# A minibinder for sirohydrochlorin chelatase

The target is sirohydrochlorin chelatase from Aestuariimicrobium.

Target sequence: MSRPIVVAAHGTRSQLGQRTITRAAELLASATGAAVTVGWIDVLEPTVDEVVAGLDSPVVVPWLVGGGFHLLVDVKRAAAANPGATVLAPVGDSPGLVDALVERLGDQASDAATPVALLWAGSRMPVAQERVAEIARRLGERVGRPVTPVALAASAVPADEAVSALREGSDEPAAVSLLLAPGYFHDLAREVAAVTHPIGTHPALIAAVARDYAHLDD

Starting binder sequence: SAAMERVEVIAEFFDKAEDLVDQGQKDKGFELEQKTIELLRSNATAAEIKEALEALVEKLKGEN

Here is the predicted structure of the unmutated complex.
Amino acid sequence: MSRPIVVAAHGTRSQLGQRTITRAAELLASATGAAVTVGWIDVLEPTVDEVVAGLDSPVVVPWLVGGGFHLLVDVKRAAAANPGATVLAPVGDSPGLVDALVERLGDQASDAATPVALLWAGSRMPVAQERVAEIARRLGERVGRPVTPVALAASAVPADEAVSALREGSDEPAAVSLLLAPGYFHDLAREVAAVTHPIGTHPALIAAVARDYAHLDD
Amino acid sequence: SAAMERVEVIAEFFDKAEDLVDQGQKDKGFELEQKTIELLRSNATAAEIKEALEALVEKLKGEN
């Protein structure tokens, strides 16, 4: 018997963003064989509260990174109303996230001369800044050079200025997106740099979540 | 695993669909995305999915 999965995501009015989250849920269902439903933390229905309340022993996956980290409290509160629920770590903490970032960089992951910028939504909250700095540190260990977080909003330094400061000679930095879906912030990232695709439905992330799910029942 | 092989192919073609949208070919990107979802929901193997989606990509390249 497989426990149902709830993908808990930040609501968005972007149809492409909504479709990306739904695609991730469908891929996770394919990878695990479990029933998977999206529950929206805000903006949209069905809400995480509603979905979790209607399921027996659900596994809740917070589909959150960096700028959305403050919503983890809301996800945990929703899950606490169902004593059978288990909440996994947010996808922002997954080794699969860093694996996806390395794969998005492609050949640039091996090019030790090219500086790396990690473009994220931005936040004035220190805890969000610290979480993104940790992701940048882990990515830096993988690529063998420092990775600089670049906030797209909510920063004293404009993103285009921060990217410009990383140029060495005529070389542009490798810009990797720390965004889970296309939308407003990914559009901003593209105005600033030749940025990778958002993480989206990257198979490294799907595989890591599927593995964590499989091992809960062992 | 067979399931993860399917996921890898599907994710590749979701990225290709996004590339088409970014290049201003929104209708082609949407068509590729819809076929990709259809195949994910089918019983097709990773190899069958890849073959079908590669054929669609080539067809779309021939359309101006």
């Amino acid at each position: 018997m497989s426990r149902p999965i709830v993908v808990a995501a930040h609501g968005t009015r972007s149809q492409l963003g909504q479709r990306t989250i739904t695609r991730a849920a469908e891929l996770l269902a394919s990878a695990t064989g479990a029933a998977v439903t999206v529950g929206w933390i805000d903006v949209l229905e069905p809400t995480v509260d509603e979905v979790v309340a209607g399921l027996d022993s659900p596994v809740v996956v917070p589909w959150l990174v960096g700028g959305g980290f403050h919503l983890l409290v809301d996800v945990k509160r929703a899950a606490a109303a169902n004593p059978g629920a288990t909440v996994l770590a947010p996808v922002g903490d997954s080794p699969g996230l860093v694996d996806a970032l390395v794969e998005r960089l492609g050949d640039q992951a091996s090019d030790a001369a090219t500086p790396v910028a990690l473009l994220w939504a931005g936040s004035r909250m220190p805890v969000a800044q610290e979480r993104v700095a940790e992701i940048a540190r882990r990515l830096g260990e993988r690529v063998g050079r420092p990775v600089t977080p670049v906030a797209l909003a909510a920063s004293a330094v404009p993103a285009d200025e921060a990217v410009s400061a990383l140029r060495e000679g005529s070389d542009e930095p490798a810009a990797v997106s720390l965004l889970l879906a296309p939308g407003y912030f990914h559009d901003l990232a593209r105005e600033v740099a030749a940025v990778t695709h958002p993480i989206g439905t990257h198979p490294a992330l799907i595989a890591a979540v599927a593995r964590d799910y499989a091992h809960l029942d062992d | 695993s067979a399931a993860m092989e399917r996921v890898e192919v599907i994710a590749e073609f979701f990225d290709k669909a996004e590339d088409l949208v970014d290049q201003g070919q929104k209708d082609k990107g949407f068509e590729l995305e819809q076929k990709t979802i259809e195949l994910l929901r089918s019983n097709a193997t990773a190899a069958e999915i890849k073959e079908a989606l590669e054929a669609l990509v080539e067809k779309l390249k021939g359309e101006n």

All structures and outcomes here are a structural model's predictions, plausible but untested by experiment.

## The binder's first and second helices

What happens when the starting binder takes two first-helix edits, Ala3 to Tyr and Asp22 to Gln?

Result: This candidate is far less likely to bind, by the model. Tyr3 rests against target Ala31, which alanine only grazed. Gln22 hydrogen-bonds to target Arg190 but cannot keep aspartate's salt bridge. Elsewhere, binder Val21 and Phe30 gain contacts, while Glu18 loses its hydrogen bond to target His197. The lost charge pairing is a plausible cause, though the edits are not tested separately.

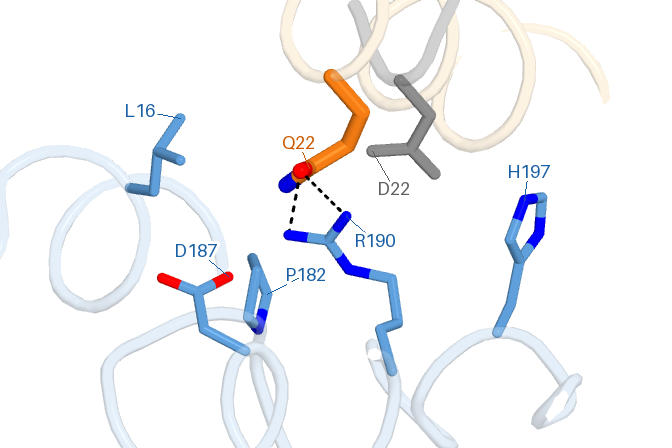
Asp22 to Gln near target Arg190 and His197, with the old side chain gray, the new one orange and target residues blue. Here and below, any dashes link polar atoms that lie close in one sampled model; some don't hold up in repeat predictions, and the text doesn't count them.

How does the binder fare with Ala11 to Pro in the first helix and Arg41 to Leu in the second?

Result: The model makes binding much less likely and finds no reliable placement for the binder. Ala11 sits against target Pro203, and proline may distort the helix there. Leucine cannot reproduce Arg41's salt bridge to target Glu26. Either edit could be responsible.

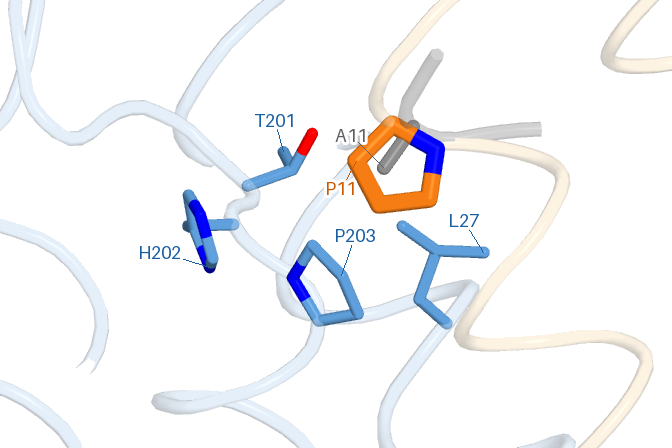
Ala11 to Pro beside target Thr201, His202 and Pro203.

What follows from Arg6 to Leu with Glu18 to Asn, both in the first helix?

Result: Predicted binding becomes far less likely, with no dependable pose. Arg6 only brushes target Ser30, whereas Glu18 lies against target His197 and hydrogen-bonds to it. Asparagine is shorter and less suited to helices, but its effect cannot be separated from leucine's.

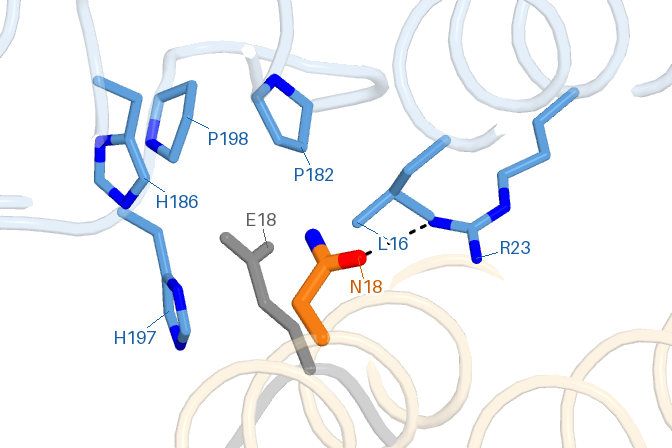
Glu18 to Asn near target Pro182, His186 and His197.

What does Ile10 to Phe do midway along the first helix?

Result: By the model, the candidate is less likely to bind. Both side chains touch target Leu27, so the contacts alone do not explain the decline. The larger ring may keep the helix from settling closely against the target.

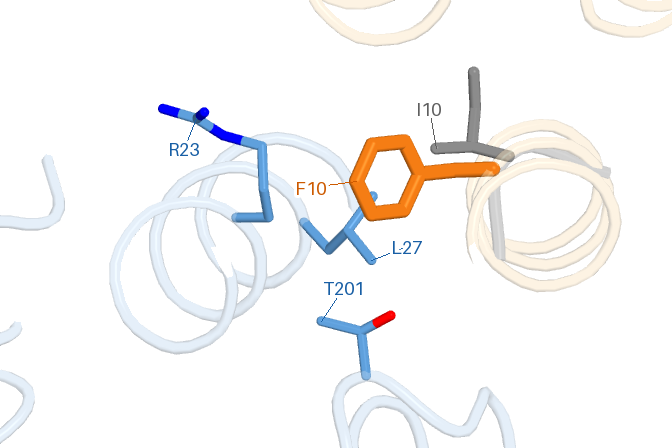
Ile10 to Phe with target Arg23, Leu27 and Thr201.

## The N-terminal end

What is the effect of editing binder Met4 to Glu?

Result: The modelled chance of binding falls sharply, and the pose becomes uncertain. Met4 lies across target Pro203 and Ala207. This nonpolar patch suits a flexible, greasy side chain and probably offers little to compensate for burying a charge.

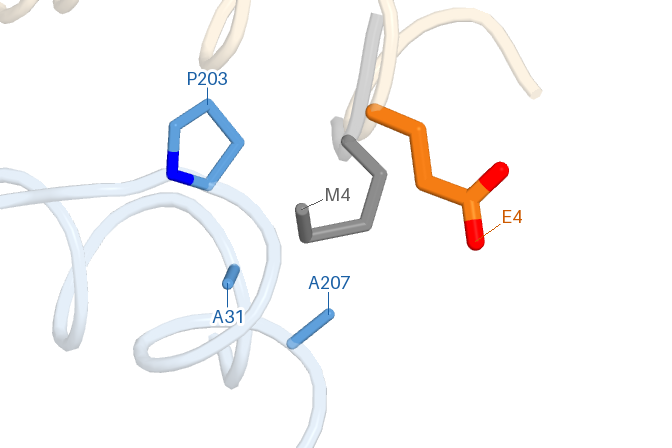
Met4 to Glu near target Ala31, Pro203 and Ala207.

And what of Met4 to Ala?

Result: This candidate is also far less likely to bind, by the model, and lacks a convincing pose. Alanine is uncharged and favors helices, so the shared problem seems to be losing methionine's nonpolar reach toward target Pro203 and Ala207. The starting design remains the running best.

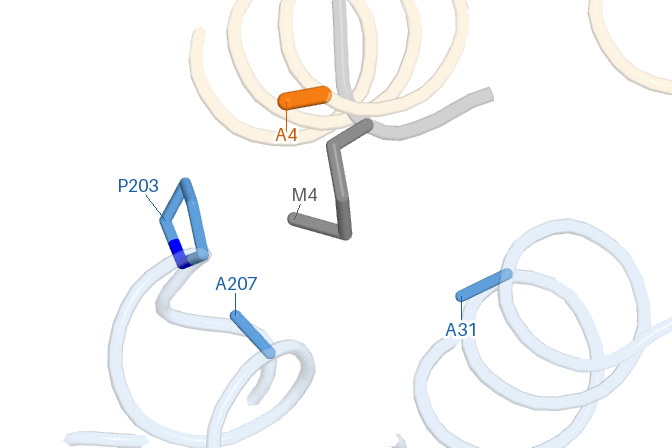
Met4 to Ala near target Ala31, Pro203 and Ala207.

## The loop and third helix

How does Gln25 to Asp, in the loop after the binder's first helix, affect the prediction?

Result: The candidate is about as likely to bind as the running best, by the model. Neither residue keeps a stable contact with the target, so the new charge has no evident partner there. The edit is not kept.

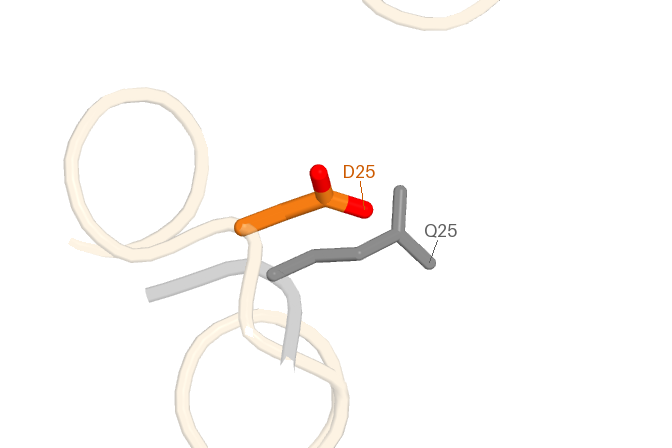
Gln25 to Asp, with no target residue close enough to draw.

What comes of Leu56 to Phe in the binder's third helix?

Result: The predicted likelihood of binding is essentially unchanged. Neither leucine nor phenylalanine consistently touches the target, and the binder seems to tolerate the extra bulk. Leu56 stays.

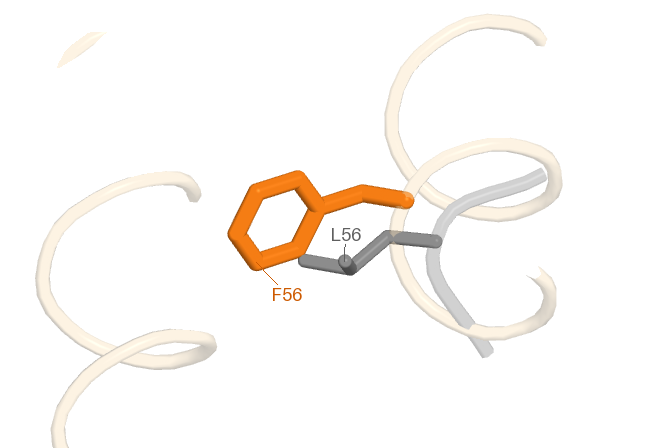
Leu56 to Phe, with no target residue near enough to show.

## Charged positions on the helices

What happens with Glu18 to Gln, late in the binder's first helix?

Result: The model rates this candidate more likely to bind, and it becomes the running best. Gln18 gives up the hydrogen bond to target His197 but still lies against that residue and now meets Pro182. Binder Phe14 also gains contact with target Thr201. A neutral side chain of glutamate's length may sit more comfortably beside proline. Asparagine is neutral too, but it is shorter and appears only alongside another edit.

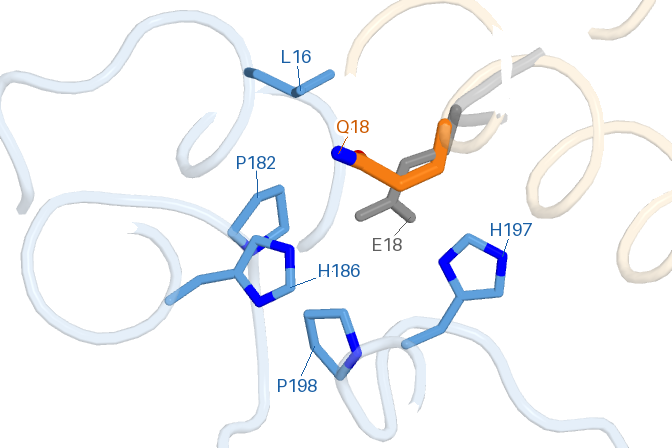
Glu18 to Gln near target Pro182, His186 and His197.

With Gln18 carried forward, what does Glu33 to Ala do in the second helix?

Result: Binding is much less likely, by the model, which cannot place the binder with confidence. Glu33 forms salt bridges with target Arg19 and Arg23 and lies along the latter. Alanine has neither the charge nor the reach, which suggests that this acid anchors the second helix.

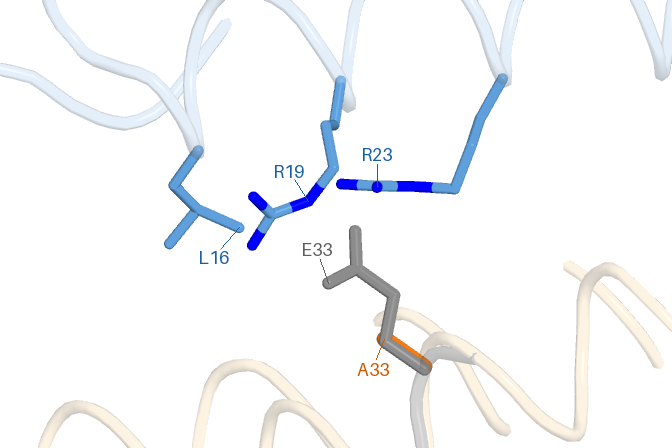
Glu33 to Ala, overlaid on the earlier design's pose, with target Leu16, Arg19 and Arg23.

How does the running best respond to Arg6 to Glu in its first helix?

Result: Its predicted chance of binding drops steeply, and no trustworthy pose emerges. Arg6's faint contact with target Ser30 does not explain so large an effect. Reversing the charge might disturb the binder's own helix or its overall electrostatics.

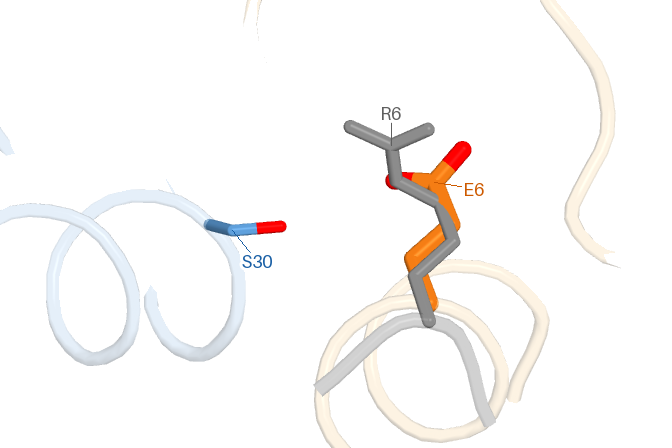
Arg6 to Glu beside target Ser30.

## Along the first helix

What do Ala2 to Pro and Ala11 to Ser do together?

Result: The pair makes the candidate more likely to bind, by the model, and both edits enter the running best. Position 2 has no lasting target contact before or after. Ser11 keeps alanine's contact with target Pro203 and adds hydrogen bonds to Thr201, including its backbone. Binder Glu33 no longer lies closely along target Arg23. The small hydroxyl side chain is a plausible source of the gain, but Pro2, at the helix start where proline is well tolerated, may contribute.

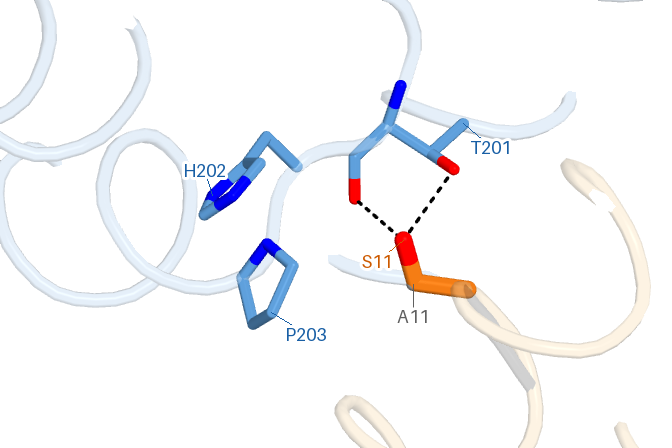
Ala11 to Ser beside target Thr201, His202 and Pro203.

What follows from Ser11 to Ile combined with Asp22 to Asn?

Result: The model finds binding far less likely and settles on no clear pose. Isoleucine removes the hydroxyl that bonds to target Thr201 and adds branched bulk beside Pro203. Asparagine removes the charge that pairs with target Arg190. Both are plausible costs, and this candidate cannot tell them apart.

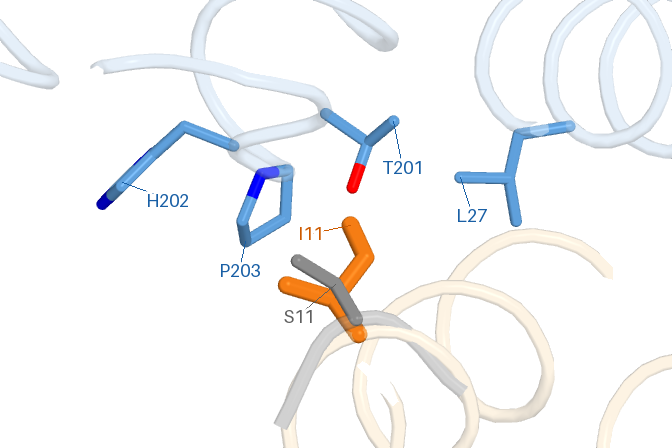
Ser11 to Ile with target Leu27, Thr201, His202 and Pro203.

What does Arg6 to Glu do now that Pro2 and Ser11 are present?

Result: Again the candidate is much less likely to bind, by the model. This time a pose is obtained, with Glu6 grazing target Ser30 just as arginine does. The contacts leave the loss unexplained, but its recurrence suggests that arginine matters here. Arg6 stays.

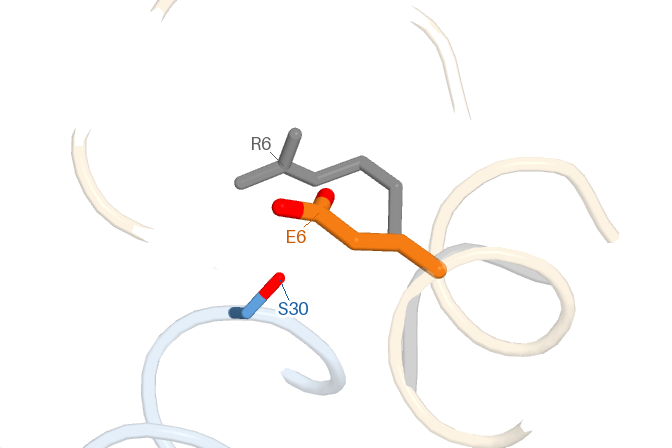
Arg6 to Glu near target Ser30.

How does the running best fare with Ile10 to Gly?

Result: Binding becomes far more likely, by the model, making this the new running best. Gly10 hardly reaches target Leu27, which isoleucine rests against. However, binder Val7 gains contacts with target Ser30 and Ala31, and Arg6 now hydrogen-bonds to Ser30. Ser11 loses its hydrogen bond to target Thr201's side chain but keeps the backbone one, while binder Gln18 and Ile37 lose contact with target His197 and Arg23, respectively.

Glycine usually destabilizes helices, but removing bulk here may let the helix settle closer. That reading also fits the decline with phenylalanine.

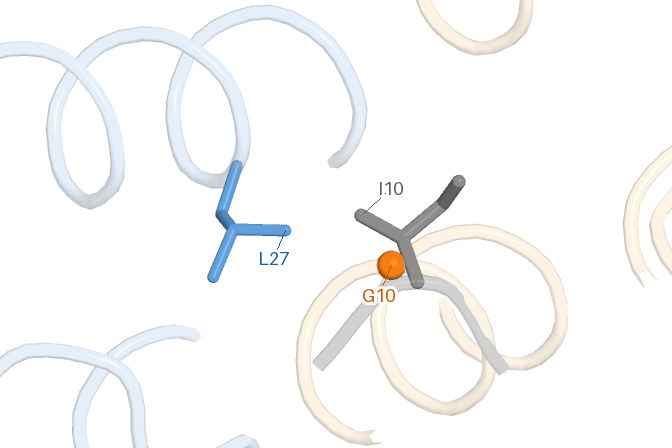
Ile10 to Gly beside target Leu27.

With Gly10 in place, what is the effect of Phe14 to Asp?

Result: The predicted likelihood of binding falls a long way, leaving no reliable pose. Phe14 rests on target Arg23 and Leu27. Aspartate could in principle pair with arginine, but it probably cannot replace the ring's broad nonpolar surface. Phe14 stays.

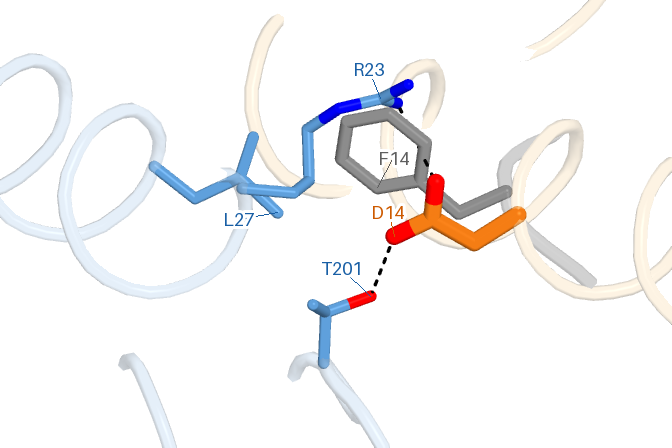
Phe14 to Asp with target Arg23, Leu27 and Thr201.

## What this target favors

The overall best design carries Glu18 to Gln, Ala2 to Pro, Ala11 to Ser and Ile10 to Gly. By the model, it is far more likely to bind than the starting design, and its interface is confidently predicted.

Its sequence: SPAMERVEVGSEFFDKAQDLVDQGQKDKGFELEQKTIELLRSNATAAEIKEALEALVEKLKGEN

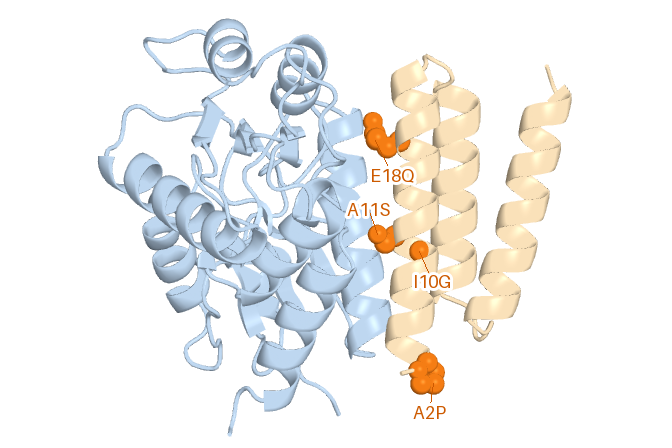
The whole final complex, with the target pale blue, the binder pale orange and side chains that differ from the start as orange spheres.

The predictions favor a nonpolar face on the binder's first helix. Met4 covers target Pro203 and Ala207, Phe14 covers Arg23 and Leu27, and Val7, never edited, sits among Leu27, Ser30, Ala31, Pro203 and Ile206. Between them, small residues are favored: glycine at position 10 and probably serine at 11, bonding to target Thr201's backbone.

Around this face, the model favors complementary charges. Binder Glu33 pairs with target Arg19 and Arg23, Asp22 with Arg190, Asp15 with Arg104, and Arg41 with Glu26, although only Glu33 is tested alone. Position 18 prefers neutral glutamine, which ends up against target Pro182 and hydrogen-bonded to Arg23. Position 6 favors arginine, which bonds to target Ser30.

The predictions argue against bulk at binder position 10, alanine in place of Met4 or Glu33, and acids at positions 4, 6 and 14. On weaker evidence from paired edits, they also discourage neutralizing Asp22 or placing proline or isoleucine at position 11.